Designing a nanobody against a Carnobacterium FeoA-like protein

The surface this nanobody covers is a patch of strands and loops, bordered by the end of a helix, on the ferrous iron transporter FeoA-like domain-containing protein from Carnobacterium. The target chain may be a single domain of that protein.

Target sequence: MNVHSIQLNQPIPIYDLSKLDALTKRRLKEVGIYEGSVIFVKRRYPFHGPCTIESEGQHVGIRRRTLELLLGDGKQ

Starting nanobody (VHH): QVQLQESGGGLVQAGGSLRLSCAASGSVSSIILMGWYRQAPGKEREFVAAITSGDKIFYADSVKGRFTISRDNAKNTVYLQMNSLKPEDTAVYYCAVYVYDRGLKLYWGQGTQVTVSS

Predicted structure:
Amino acid sequence: MNVHSIQLNQPIPIYDLSKLDALTKRRLKEVGIYEGSVIFVKRRYPFHGPCTIESEGQHVGIRRRTLELLLGDGKQ
Amino acid sequence: QVQLQESGGGLVQAGGSLRLSCAASGSVSSIILMGWYRQAPGKEREFVAAITSGDKIFYADSVKGRFTISRDNAKNTVYLQMNSLKPEDTAVYYCAVYVYDRGLKLYWGQGTQVTVSS
Repeated sequence: MNVHSIQLNQPIPIYDLSKLDALTKRRLKEVGIYEGSVIFVKRRYPFHGPCTIESEGQHVGIRRRTLELLLGDGKQ
Repeated sequence: QVQLQESGGGLVQAGGSLRLSCAASGSVSSIILMGWYRQAPGKEREFVAAITSGDKIFYADSVKGRFTISRDNAKNTVYLQMNSLKPEDTAVYYCAVYVYDRGLKLYWGQGTQVTVSS
């Protein structure tokens, strides 16, 4: 699944955090994002900038690469 | 793969109700979210409602209080009860599921027409 093809304000389930480095994983869990959470992409900043996501009312900035990893490798 | 079969659409008067159903078949054990989306002519497809395998429920603001999503885990079927229908609810309604299979994948149904007349 491609970050550029994700429409804003639609649910994205978080299934697998294992591809994230330990620090990033800890930061997400500290703000309440874990396996089983659902996020909504609220904004993408231009020039490959970060994304703003929302989970259960909390807004968090994440790097575009982090979002790509959360979507996983959707290739066949 | 997952196949989705929607049913329950039709023509209804404003203020009326409809119940949509979507049955999933195939590799259904990997489904982690089932949801409903809609697309009106000339508009982008928009999120309506979703339910996770852990029974968390989400609604678009435009349908809160009028629509209710539910599921039957034994049948891998999701339902959308649509009450107090308005003409602006007229759209093709799509069932969609997220599956985790070596990555996150999204599968779509064929869509069912809902038409609300005044």

Residues are numbered sequentially along each chain, not by an antibody scheme. At the start, the nanobody's CDR1 and CDR3 loops gather around the target's Pro11, Pro13 and Tyr15, with CDR3 also reaching Met1, Asp16 and Leu71. CDR2 and the framework meet the target's Gln10, Val38, Phe40 and Glu56.

Every structure and outcome here comes from a model's prediction, with nothing measured in the laboratory. Each variant makes one swap in the parent sequence, meaning the best design so far, and is compared with it.

1. Q: The binder's Phe58, in CDR2, packs on the target's Val38 and Phe40. What does F58H do? A: By the model, the variant is about as likely to bind as the parent sequence, which stays. His58 rests on the same residues, although the binder's Phe47 leaves the target's Gln10. A flat histidine ring seems able to cover this hydrophobic strand despite being more polar.

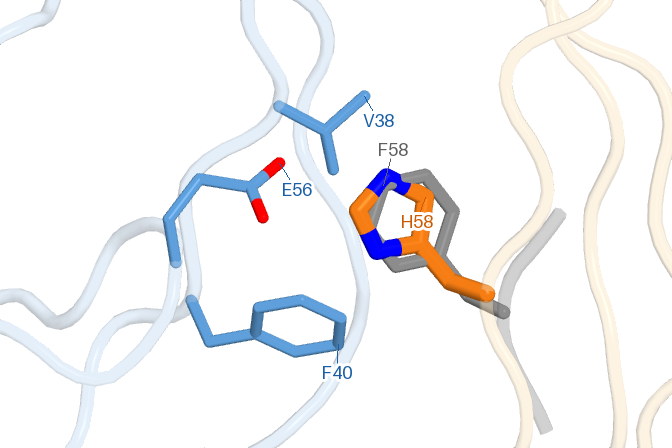
The F58H swap near the target's Val38, Phe40 and Glu56, with the old side chain gray, the new one orange and target residues blue. In every panel, a dashed line is a polar contact in that particular model; the description keeps to bonds found in a majority of the models.

2. Q: The binder's Val28, in CDR1, has no lasting contact with the target. What comes of V28T? A: The predicted chance of binding is essentially unchanged, and the swap is left behind. Thr28 also stays clear of the target, so its added hydroxyl presumably finds no partner there.

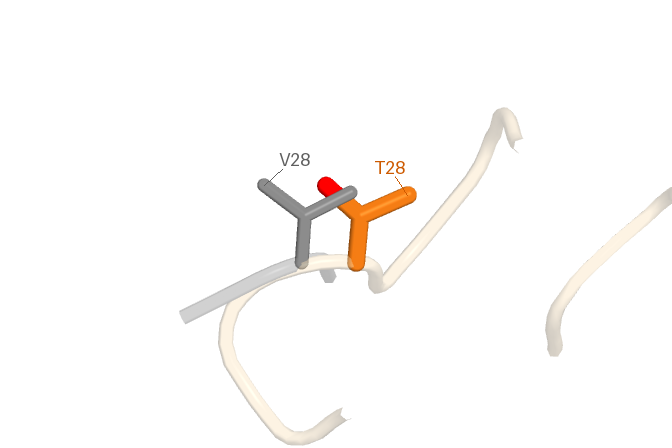
The V28T swap, with no target residue near enough to draw.

3. Q: In CDR3, the binder's Leu104 packs on the target's Pro13 and Leu71, and its backbone hydrogen-bonds to that of Leu71. How does L104E fare? A: This variant is less likely to bind, by the model, so leucine stays. Glu104 hydrogen-bonds to the backbone of the target's Tyr15 but gives up all the leucine's contacts. A charged group is probably a poor fit between nonpolar side chains, even when it finds a polar partner.

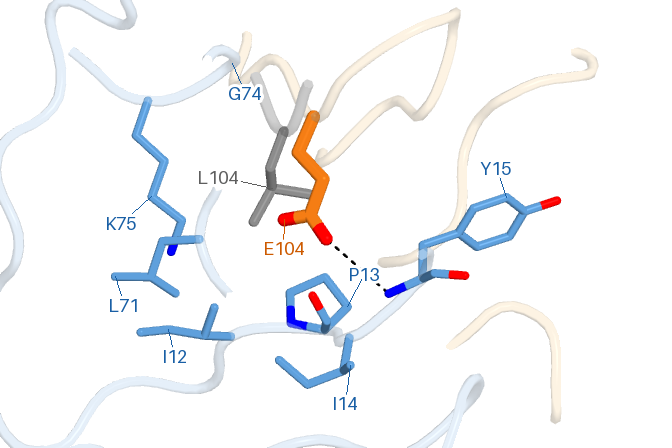
The L104E swap among the target's Pro13, Tyr15 and Leu71.

4. Q: The binder's Tyr98, also in CDR3, lies against the target's Met1 and Pro13 and hydrogen-bonds to the backbone of Pro11. What follows from Y98G? A: The model makes binding far less likely, and the swap is dropped. The variant cannot be placed on the target with confidence, so there are no new contacts to read. Removing the whole side chain may leave a gap in the interface and loosen the base of the loop.

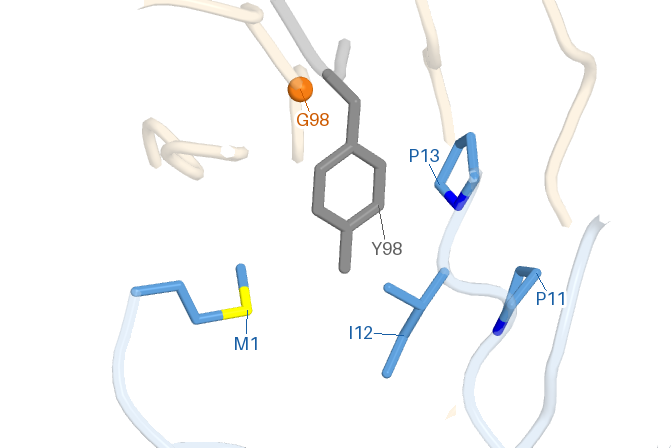
The Y98G swap beside the target's Met1, Pro11, Ile12 and Pro13.

5. Q: The binder's Ile32, in CDR1, touches the target's Pro13 and Tyr15. What is the effect of I32L? A: The variant is more likely to bind, by the model, and becomes the parent sequence. Leu32 touches the same residues, while the binder loses Phe47's packing on Phe40 and Tyr98's hydrogen bond to Pro11. These contacts do not explain the gain, though leucine's branch, set farther from the backbone, may sit more comfortably against the rings.

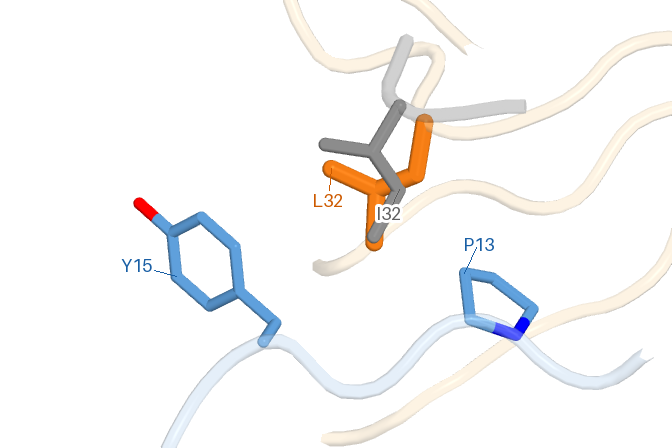
The I32L swap next to the target's Pro13 and Tyr15.

6. Q: The binder's Lys105, in CDR3, makes no steady contact with the target. What happens with K105N? A: Binding becomes more likely in the model, and this swap joins I32L in the parent sequence. Asn105 packs on Gly74 and hydrogen-bonds to the backbone of Lys75 in the target's C-terminal tail. The binder's Arg102 gains a backbone hydrogen bond with Asp73, and the Phe47 and Tyr98 contacts lost with I32L return. A short amide may be well placed to hold the tail's exposed backbone.

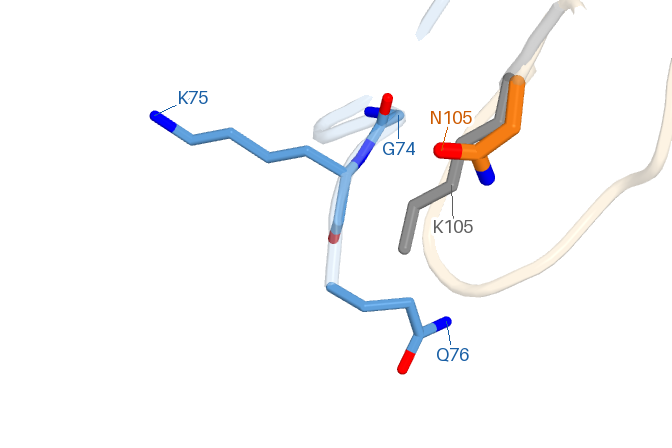
The K105N swap by the target's Gly74, Lys75 and Gln76.

7. Q: In this parent sequence, the binder's Tyr100, in CDR3, packs on the target's Tyr15. Where does Y100L lead? A: The model sees no real change in the likelihood of binding, so tyrosine stays. Leu100 still packs on Tyr15, now joined by the binder's Leu104, which also gains a backbone hydrogen bond to Gln76. The binder's Tyr37, Arg45 and Tyr98 lose hydrogen bonds. Nonpolar contact with Tyr15 appears to be enough here.

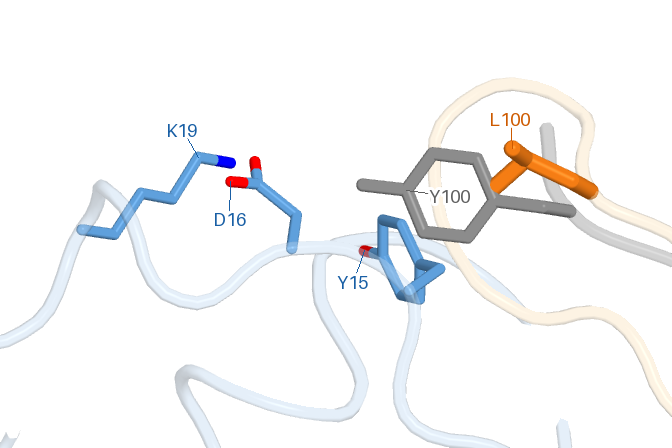
The Y100L swap near the target's Tyr15, Asp16 and Lys19.

8. Q: The binder's Tyr98 now packs on the target's Met1, Ile12 and Pro13, and hydrogen-bonds to Gln10 and the Pro11 backbone. What does Y98A bring? A: By the model, this variant is less likely to bind, and it is set aside. Ala98 reaches only Pro13, and the binder's Phe47 slips off Gln10. A methyl group seems too small for the space, though the loss could reflect missing packing, missing hydrogen bonds or both.

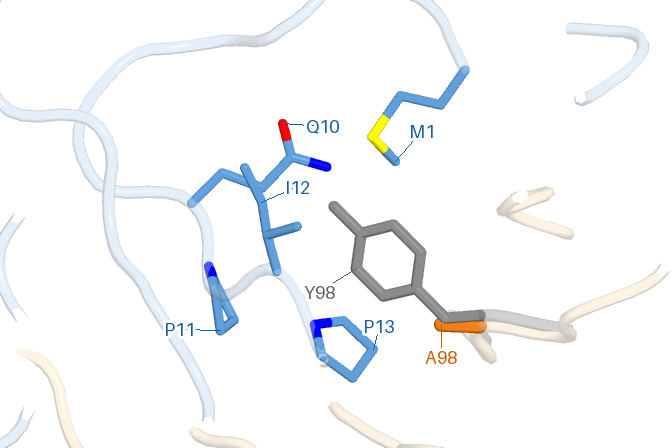
The Y98A swap facing the target's Met1, Gln10, Pro11, Ile12 and Pro13.

9. Q: The binder's Phe58 covers the target's Val38 and Phe40. How does F58V compare? A: Predicted binding is about equally likely, and the parent sequence stands. Val58 keeps both partners. The binder's Leu33 shifts from Pro11 to Val38, Tyr37 gains packing on Pro11, and Tyr37 and Arg45 lose hydrogen bonds. The strand apparently accepts a smaller hydrophobic group in place of a ring.

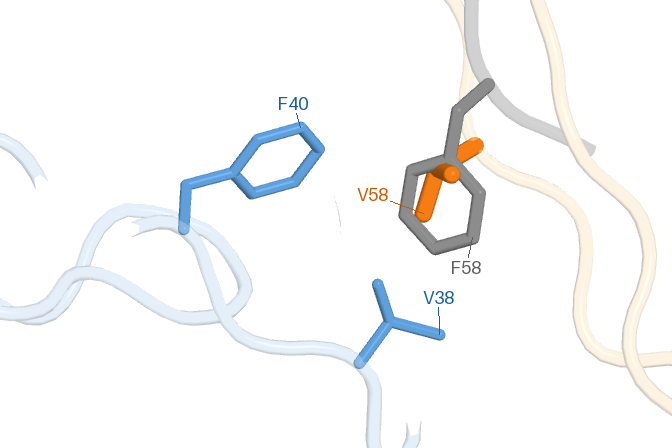
The F58V swap against the target's Val38 and Phe40.

10. Q: The binder's Asn105 rests on the target's Gly74 and hydrogen-bonds to the Lys75 backbone. What comes of N105G? A: The model rates the variant less likely to bind, so asparagine stays. Gly105 only grazes the target's Met1, and the Arg102, Phe47 and Tyr98 contacts that came with K105N disappear. This suggests that the asparagine contributes something of its own, beyond replacing a positively charged lysine.

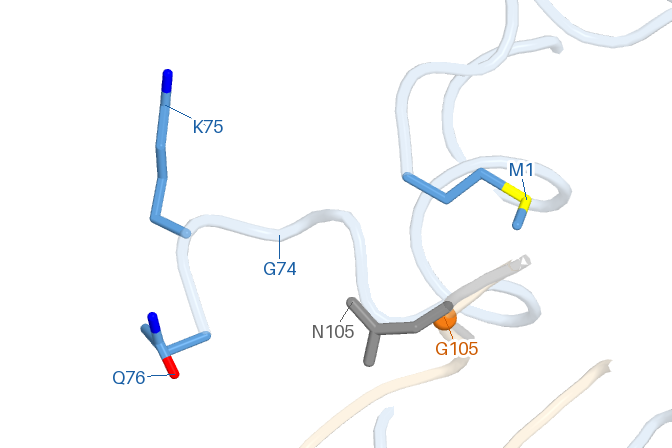
The N105G swap near the target's Met1, Gly74, Lys75 and Gln76.

11. Q: The binder's Tyr98 contacts the target's Met1, Ile12 and Pro13, with hydrogen bonds to Gln10 and Pro11. What does Y98I do? A: This variant is more likely to bind, by the model, and is the new parent sequence. Ile98 packs on Met1 and Pro13 without the tyrosine's hydrogen bonds, and the binder's Tyr37 and Phe47 lose interactions with Gln10. Meanwhile, the binder's Asn105 and Leu106 gain hydrogen bonds to the backbone of Gln76. Given the glycine and alanine results, the position probably needs hydrophobic bulk, and isoleucine may supply it while letting CDR3 settle against the tail.

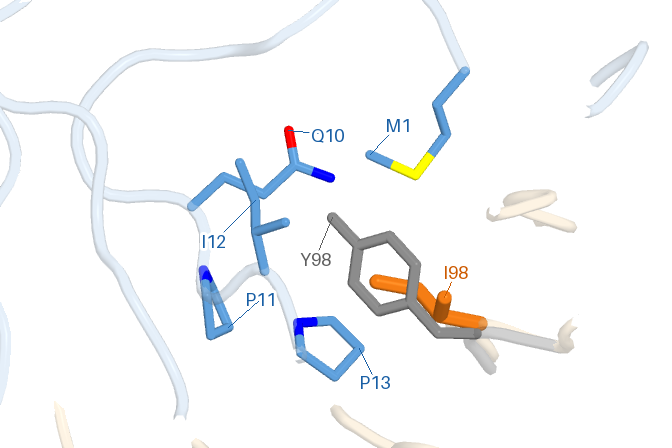
The Y98I swap beside the target's Met1, Gln10, Pro11, Ile12 and Pro13.

12. Q: With Ile98 in place, the binder's Tyr100 still packs on the target's Tyr15. How does Y100L fare in this setting? A: The modelled likelihood of binding holds level, and the swap is not kept. Leu100 stays on Tyr15, which gains the binder's Leu104 as a partner but loses Leu32. Framework contacts around the target's Gln7, Gln10 and Pro11 also shift. The binder seems to have several comparable ways of covering Tyr15.

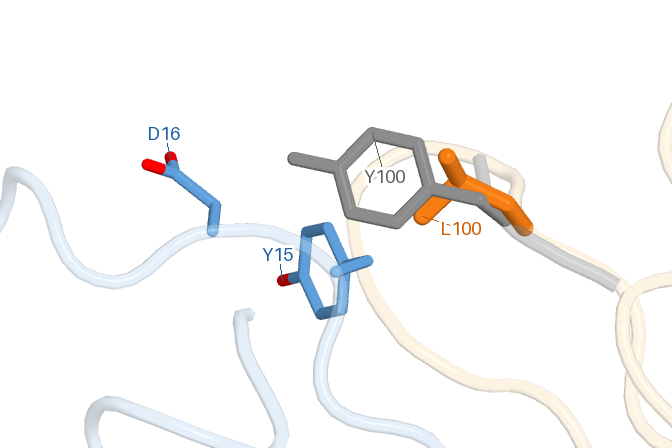
The Y100L swap by the target's Tyr15 and Asp16.

13. Q: What about Y100W, which puts a larger ring where the binder's Tyr100 meets the target's Tyr15? A: The variant is neither more nor less likely to bind, by the model, so tyrosine remains. Trp100 packs on both Tyr15 and Asp16, while the binder's Arg102 loses its backbone hydrogen bond with Gly74. There appears to be room for extra bulk here, but little reward for it.

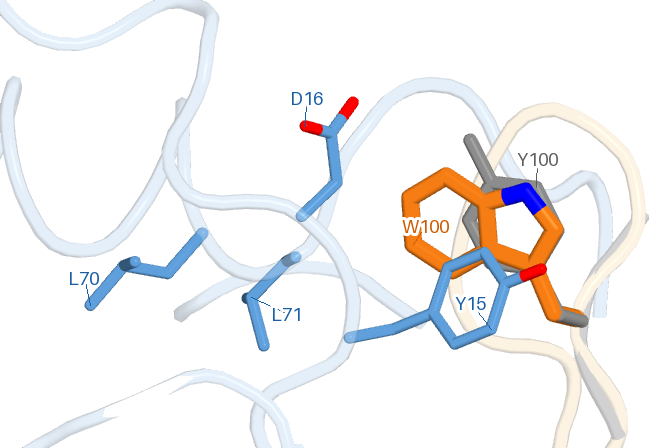
The Y100W swap near the target's Tyr15, Asp16, Leu70 and Leu71.

14. Q: The binder's Asn105 now packs on the target's Gly74 and Gln76 and hydrogen-bonds to the backbones of Lys75 and Gln76. What follows from N105H? A: Binding is less likely by the model, and the swap is discarded. His105 merely brushes Met1, and the binder's Arg102 and Leu106 lose their backbone hydrogen bonds to the tail. New contacts between the binder's Tyr100 and the target's Asp16 do not make up for this. Histidine can form hydrogen bonds, but its ring probably lacks the geometry of asparagine's amide.

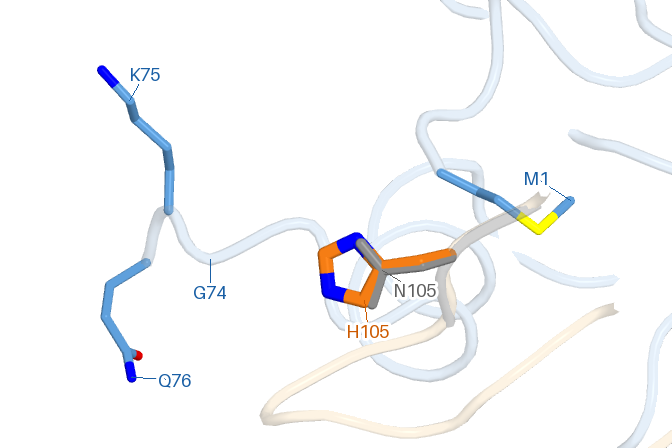
The N105H swap among the target's Met1, Gly74, Lys75 and Gln76.

15. Q: At the end of CDR3, the binder's Tyr107 packs on the target's last residue, Gln76. What is the effect of Y107L? A: The model finds binding about as likely as before, leaving the parent sequence unchanged. Leu107 keeps the contact with Gln76. The binder's Tyr37 regains its hydrogen bond to Gln10, while Phe47, Arg102 and Asn105 lose some contact. An aromatic ring seems unnecessary at this edge.

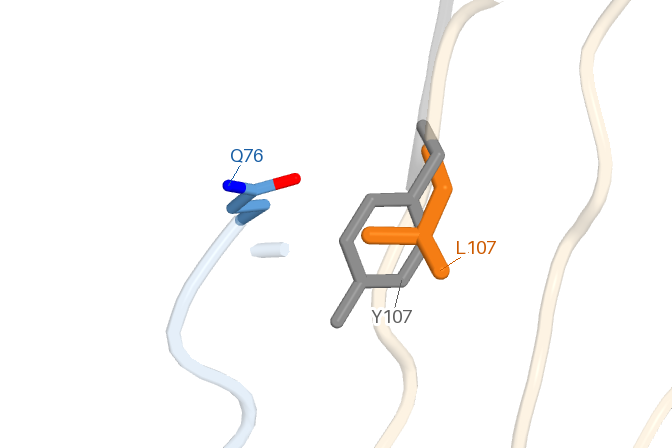
The Y107L swap next to the target's Gln76.

16. Q: The binder's Leu104 now packs on the target's Met1, Pro13 and Leu71, with backbone hydrogen bonds to Met1 and Leu71. What happens with L104V? A: By the model, the variant is far less likely to bind, so leucine is retained. Val104 keeps the backbone bonds and the packing on Met1 and Leu71 but no longer reaches Pro13. The binder's Ile98 comes off Met1, and Phe47 and Arg102 also lose contacts. The shorter side chain probably underfills the site, which backbone bonds alone cannot offset.

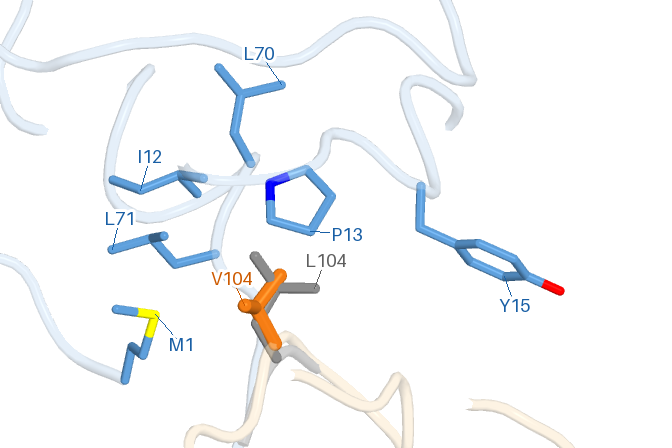
The L104V swap amid the target's Met1, Pro13, Tyr15 and Leu71.

17. Q: The binder's Asp101, in CDR3, only skims the target's Gly74. What does D101L bring? A: The predicted chance of binding hardly moves, and aspartate stays. Leu101 is just as loosely in touch with Gly74. Trading a charge for a hydrophobic group presumably matters little when the side chain lies mostly outside the interface.

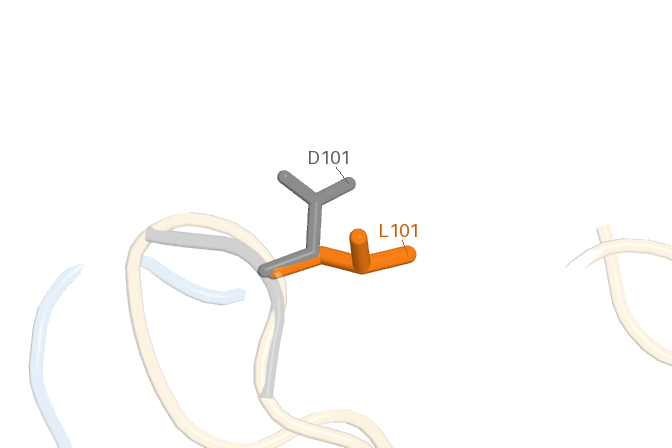
The D101L swap, with no target residue close enough to show.

18. Q: The binder's Phe58 continues to pack on the target's Val38 and Phe40. Where does F58S lead? A: The model judges this variant far less likely to bind, and it is not carried forward. Ser58 holds no steady contact with the target. The binder's Arg45 loses its backbone hydrogen bond to Gln7, while Tyr37 gains packing on Pro11. Since histidine and valine are tolerated in earlier parent sequences, serine probably offers too little surface to cover the strand.

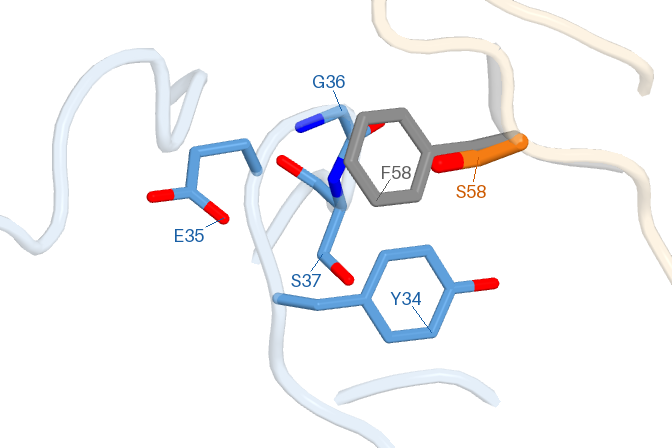
The F58S swap near the target's Tyr34, Glu35, Gly36 and Ser37, with the old binder laid onto the new pose.

19. Q: The binder's Leu104 sits among the target's Met1, Pro13 and Leu71. How does L104F fare? A: Binding becomes far less likely, by the model, and the parent sequence is kept. No reliable arrangement of the complex emerges, so the cause is uncertain. The ring may be too large or rigid for the site. Together with glutamate and valine, this points to a need for leucine's shape as well as its nonpolar character.

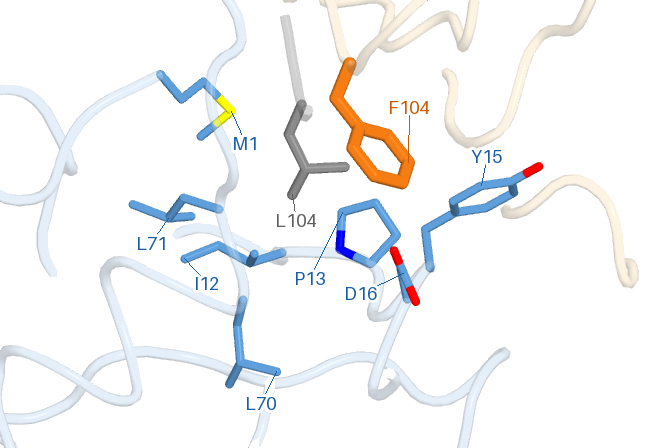
The L104F swap near the target's Met1, Pro13, Tyr15 and Leu71, with the variant laid onto the earlier design's pose.

The best design overall carries I32L, K105N and Y98I. By the model, it is far more likely to bind than the starting nanobody, and its interface is predicted with confidence.

Final sequence: QVQLQESGGGLVQAGGSLRLSCAASGSVSSILLMGWYRQAPGKEREFVAAITSGDKIFYADSVKGRFTISRDNAKNTVYLQMNSLKPEDTAVYYCAVIVYDRGLNLYWGQGTQVTVSS

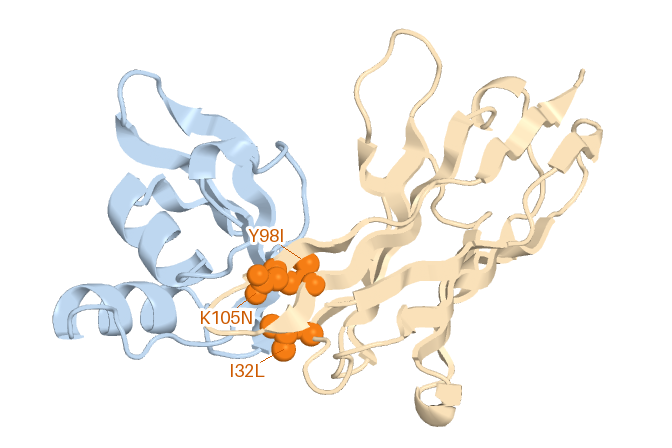
The whole final complex, with the target pale blue, the binder pale orange and the side chains that differ from the start as orange spheres.

What this target wants, according to the predictions, is well-fitted nonpolar packing around its Met1, Pro13 and Leu71, with hydrogen bonds along its tail. On the binder, they favor leucine at 104, isoleucine at 98 and leucine at 32 for that packing. They favor asparagine at 105, where it helps Arg102 and Leu106 hold the target's backbone from Asp73 to Gln76. Binder position 58 needs enough side chain to cover the target's Val38 and Phe40, which phenylalanine, histidine and valine all provide.

Binder positions 100 and 107 accept either aromatic or aliphatic groups, and the swaps at 28 and 101 make little difference. The salt bridge from the binder's Lys56 to the target's Glu56 is present in both the starting and final models, but no variant tests it. The predictions argue against glycine or alanine at 98, serine at 58, lysine, glycine or histidine at 105, and a charged, shorter or bulkier replacement for Leu104.